Designing a nanobody against a thioesterase domain-containing protein

The target is a thioesterase domain-containing protein: MTEPLDIAALSGVEQLRLGLKGGFVAPIARTVGFDLTEVEEGRVVFEAVPTAAVYNPLGSVHGGWIATVLDSACGCVVHSTLRSGQTYTTLELKTVFHKALSAGTPVRAEGRIVQAGRRAAFAEADLKGLDGRLYATATSTCLVMER

The starting nanobody, numbered sequentially rather than by an antibody scheme: EVQLVESGGGLVQPGGSLRLSCAASGFKFIAKSMSWVRQAPGKGLEWIGRIGLVGNTDYNPSLKSLVTISRDNSKNTLYLQMNSLRAEDTATYYCARLFSYLDPETLEFSLEFDYWGQGTTVTVSS

Every structure and effect on binding described here comes from computational prediction, not from a laboratory test.

Does the binder with F99D and Y101F, both in CDR3, hold the target more tightly or more loosely than the starting design? Far more loosely, the prediction says. Binder F99 originally rests against target V25 and R30, while Y101 only grazes V25. The variant cannot be placed reliably, so its contacts are unknown. Trading a ring for a short, charged side chain may remove useful packing, but the two substitutions are not tested separately.

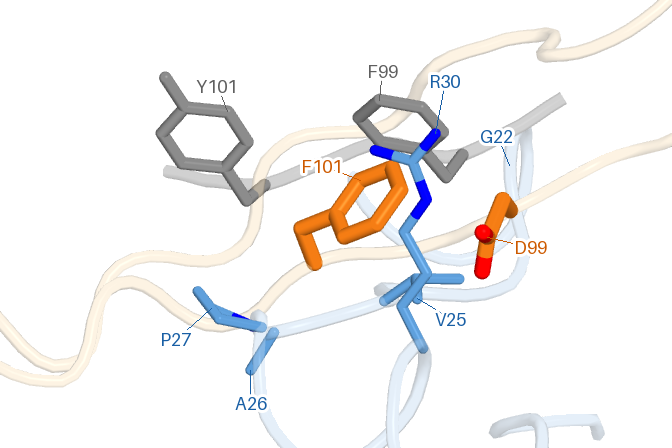
F99D and Y101F laid onto the earlier pose, with old side chains gray, new ones orange, and target residues including V25 and R30 blue. In every panel, a dashed line is a polar contact in that particular model; a bond that most other predictions lack is treated as absent in the text.

Is P104L, in CDR3, an upgrade for binding? Yes, it is a predicted upgrade. The proline has no lasting contact, whereas leucine lies against target H79 and hydrogen-bonds through its backbone to target R147. Its longer side chain and freer backbone probably help the loop reach this patch. This variant becomes the template, the best design so far, on which trials build.

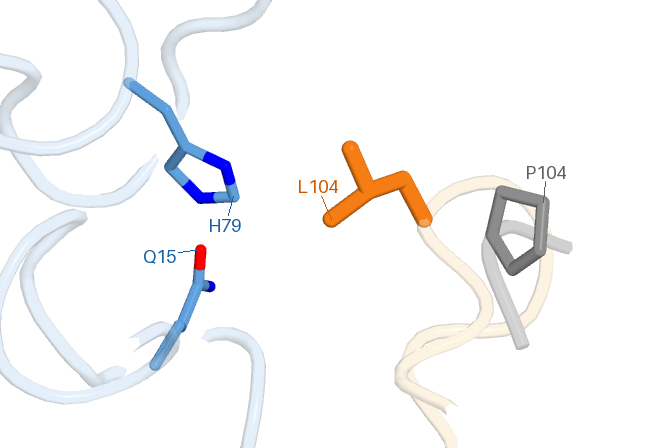
P104L with target Q15 and H79.

Weaker or stronger: the binder with L98N in CDR3? Weaker, as modelled. The leucine brushes target K21, G22 and F24, but asparagine keeps no steady contact. The binder shifts, and its S33 loses both hydrogen bonds to target D35. The hydrophobic leucine may help position the loop, and it stays in the template.

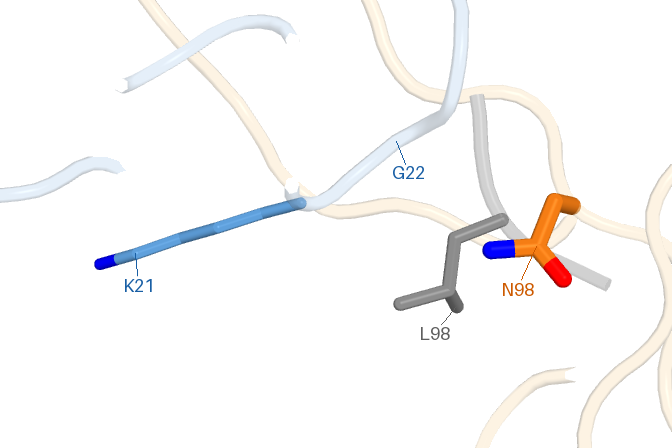
L98N with target K21 and G22.

Is E112P, in CDR3, good or bad news for binding? Bad news: predicted binding suffers greatly. The glutamate only skims target R30, and the proline variant has no dependable placement. So light a contact hardly explains the loss; proline may instead restrict the backbone to an unsuitable shape.

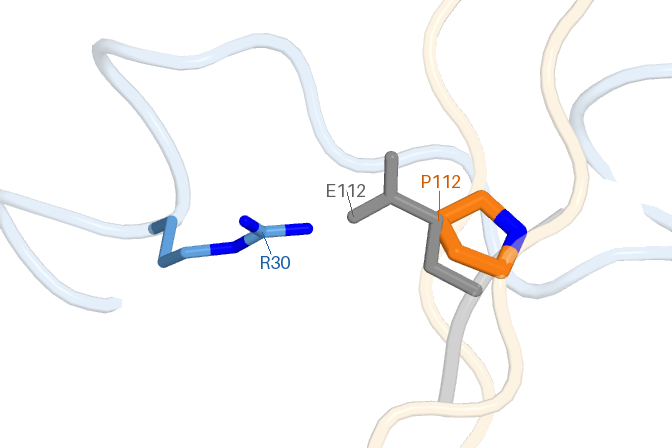
E112P with target R30.

Does V54F, in CDR2, make binding tighter or looser than the template's? Tighter, by prediction. Valine touches target E47 and L130, and phenylalanine keeps both while adding P106, V107 and R108. The broad ring seems to cover a surface that valine cannot span. V54F joins the template.

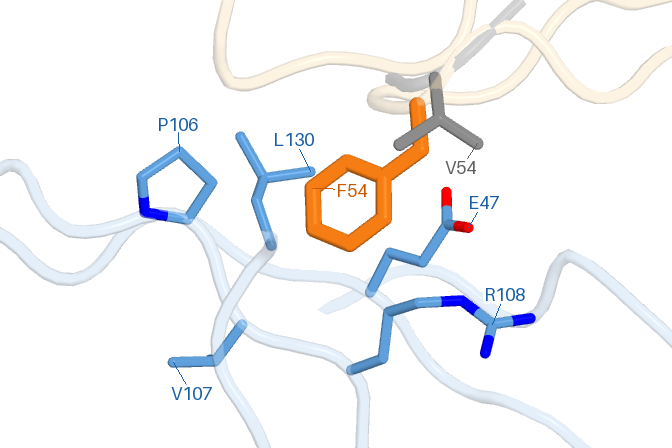
V54F with target E47, P106, V107, R108 and L130.

Are S100A and D114E together, in CDR3, an upgrade over the template? Yes, they are a computed upgrade, and both are carried forward. Alanine stays against target G19 and G22 but gives up serine's hydrogen bonds to the backbone of G19, G22 and F24. At binder position 114, a salt bridge to target R30 fades to a glancing touch. These losses do not explain the gain, and neither substitution can be credited alone.

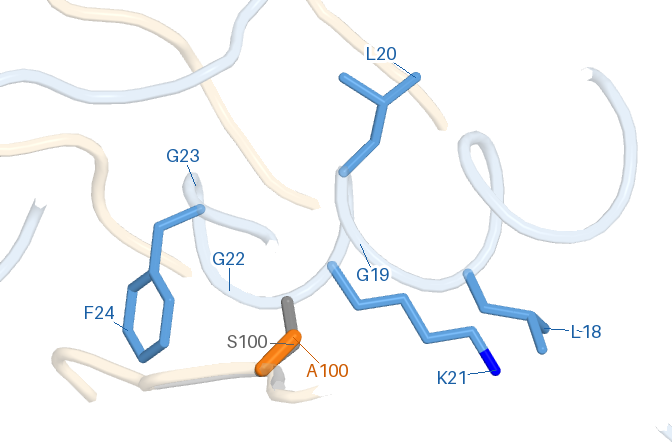
S100A with the target stretch from L18 to F24.

Weaker or stronger: the binder with A100Y in CDR3? Much weaker, in the prediction. Tyrosine retains alanine's contacts with target G19 and G22, adds K21 and forms a backbone hydrogen bond with V25. However, binder L111 loses target K21, and binder A31 loses target V49. A bulky ring beside the two glycines probably disturbs the fit elsewhere, so new contacts need not mean a better design.

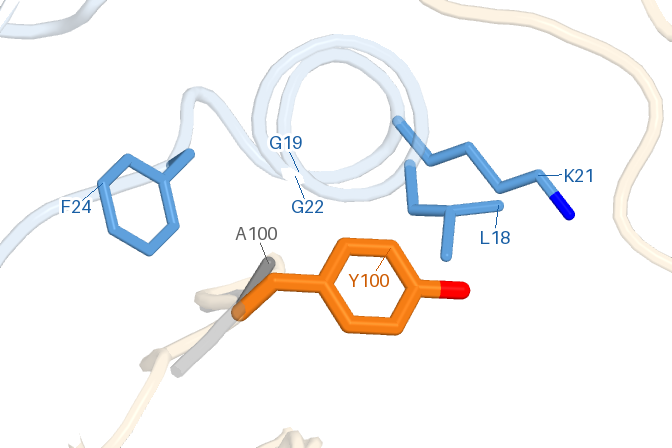
A100Y with target L18, G19, K21, G22 and F24.

Is pairing A31V in CDR1 with L111Y in CDR3 good or bad news? Bad news: modelled binding falls sharply. Valine touches target V49 just as alanine does. Binder L111 lies against target K21, whereas tyrosine only brushes L18, K21 and G22, and binder L53 loses its backbone hydrogen bond to target E47. Either enlargement could be responsible.

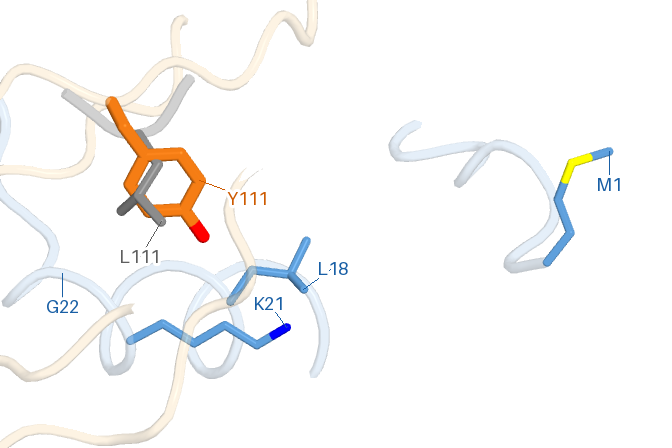
L111Y with target M1, L18, K21 and G22.

With F54I in CDR2 and F109R in CDR3, does the binder hold on more tightly or more loosely? Far more loosely, as computed. Isoleucine keeps target R108 and L130 but loses E47, V49 and P106. Arginine keeps target I7 but loses L18, and its charge seems ill suited to that hydrophobic pair. Two rings disappear at once, so this trial cannot divide the blame.

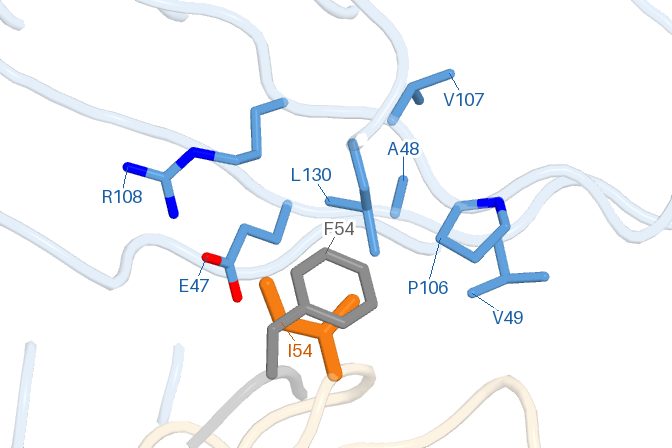
F54I with target E47, V49, P106, R108 and L130.

Do L53I and N56K, both in CDR2, upgrade the template? No, they are a predicted downgrade. Isoleucine preserves the backbone hydrogen bond to target E47, but exchanges contact with D35 for V49. Lysine reaches target E38 and gives up asparagine's hydrogen bond to the backbone of target T37. The new contacts may not repay the old ones, though the cost of each substitution is unknown.

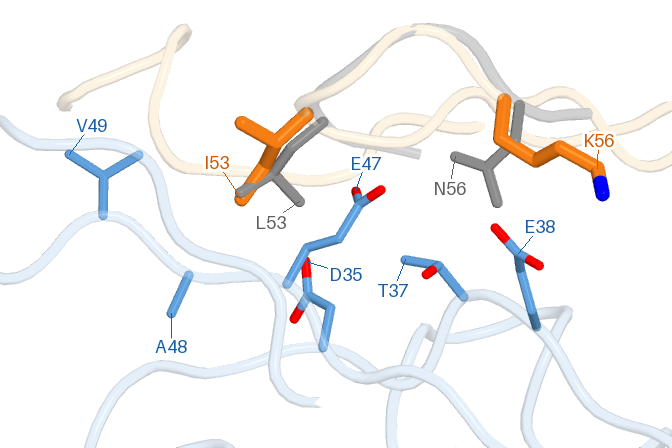
L53I and N56K with target D35, T37, E38, E47 and V49.

Weaker or stronger: the binder with F54I alone? Much weaker, according to the prediction. This CDR2 position again loses target E47, V49 and P106, while binder L53 parts from target D35. F54I is therefore enough for a large loss, which leaves the effect of F109R unresolved. Both valine and isoleucine fare worse than phenylalanine, suggesting that this patch rewards a broad ring over a compact hydrophobic group.

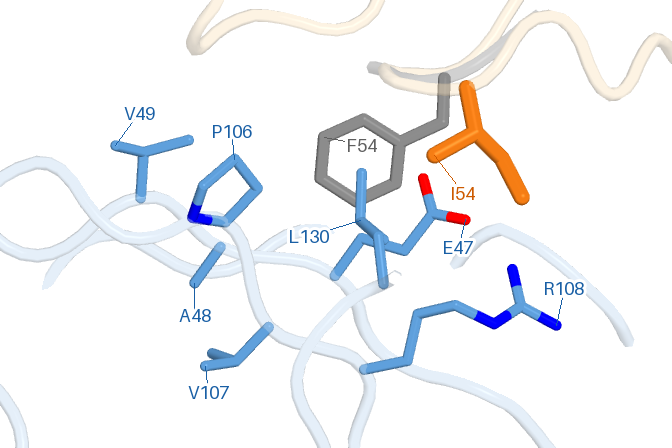
F54I with target E47 to V49, P106 to R108, and L130.

Is A31V by itself, in CDR1, good or bad news? Bad news: expected binding drops steeply. Both side chains touch target V49, so the contacts offer no explanation. Perhaps there is too little room for valine's two extra methyl groups. A31V could thus account for the earlier result with L111Y, whose own effect remains unknown.

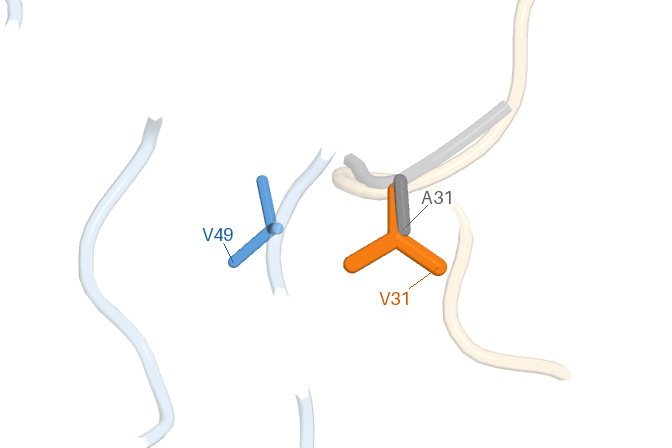
A31V with target V49.

Does F99Y, in CDR3, tighten or loosen binding? Neither; the variant is predicted to bind about as well, and the template keeps F99. Tyrosine still rests on target R30, although contact with target F24 is lost. The shared ring may be what matters, which would also fit the poor showing of the pair containing F99D.

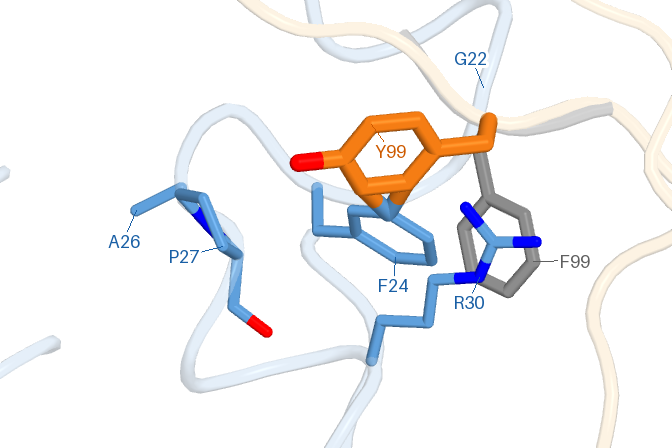
F99Y with target F24, A26, P27 and R30.

Are A100F and L102A, both in CDR3, an upgrade? No, they are a large downgrade in modelled binding. Phenylalanine touches target L18 and G19 in place of alanine's G19 and G22. Shortening binder L102 removes its packing against target Q15, leaving faint contact with V25 and P27. Crowding at position 100 would agree with A100Y, but the missing leucine may matter too.

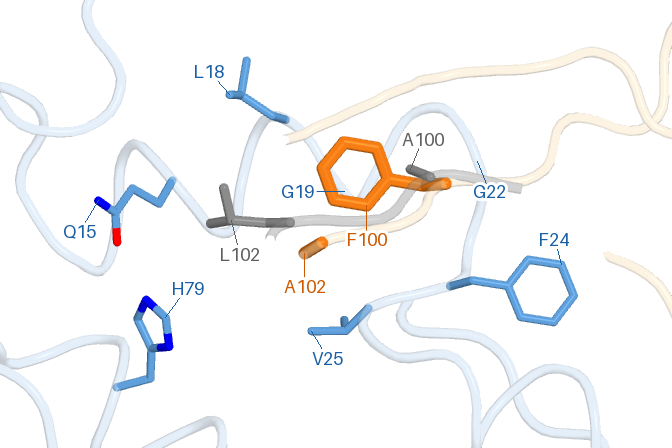
A100F and L102A with target Q15, L18, G19, G22 and V25.

Weaker or stronger: the binder with A100M and L104W in CDR3? Far weaker, as predicted. Methionine gains target L18 and K21 but loses G22. Tryptophan remains against target H79 but lacks leucine's backbone hydrogen bond to target R147. Either change may contribute, although every variant with a large residue at binder position 100 fares poorly.

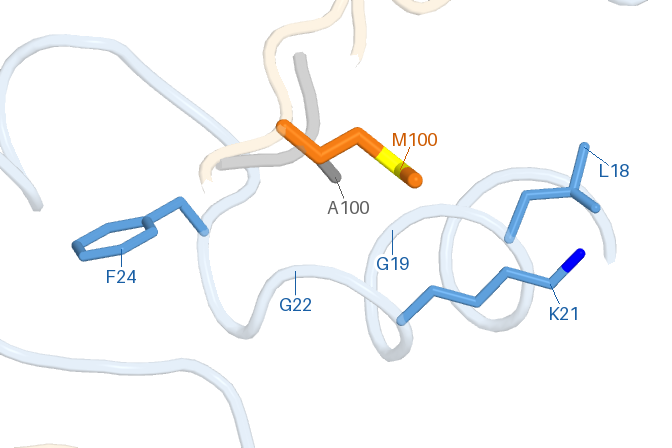
A100M with target L18, G19, K21, G22 and F24.

The best design overall carries V54F, S100A, P104L and D114E, and is predicted to bind far better than the start, with a confidently modelled interface: EVQLVESGGGLVQPGGSLRLSCAASGFKFIAKSMSWVRQAPGKGLEWIGRIGLFGNTDYNPSLKSLVTISRDNSKNTLYLQMNSLRAEDTATYYCARLFAYLDLETLEFSLEFEYWGQGTTVTVSS

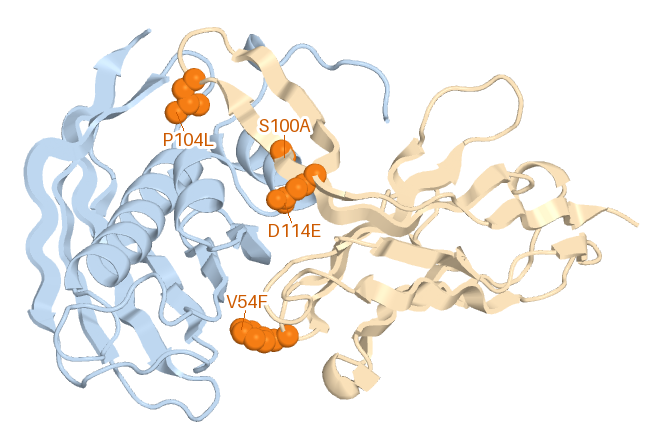
The whole final complex, with the target pale blue, the binder pale orange and side chains that differ from the start as orange spheres.

The predictions favor a broad aromatic ring at binder position 54, against target E47, V49, P106, R108 and L130, and leucine at 104, beside target H79 and R147. They favor small residues at binder positions 31 and 100, where alanines meet target V49 and the G19 and G22 pair, respectively. At binder position 99, either phenylalanine or tyrosine suits target R30.

The favored design also keeps polar links from binder S33 and R97 to target D35, from binder R50 and N56 to the backbone of target T37, and from binder E112 to target R30. Its hydrophobic L53, L102, F109 and L111 lie against target A48, Q15, L18 and K21, respectively, though none of these four is tested alone. The predictions argue against bulk at binder position 100, valine at 31, isoleucine at 54, asparagine at 98 and proline at 112, the last two at positions that hardly touch the target when tested.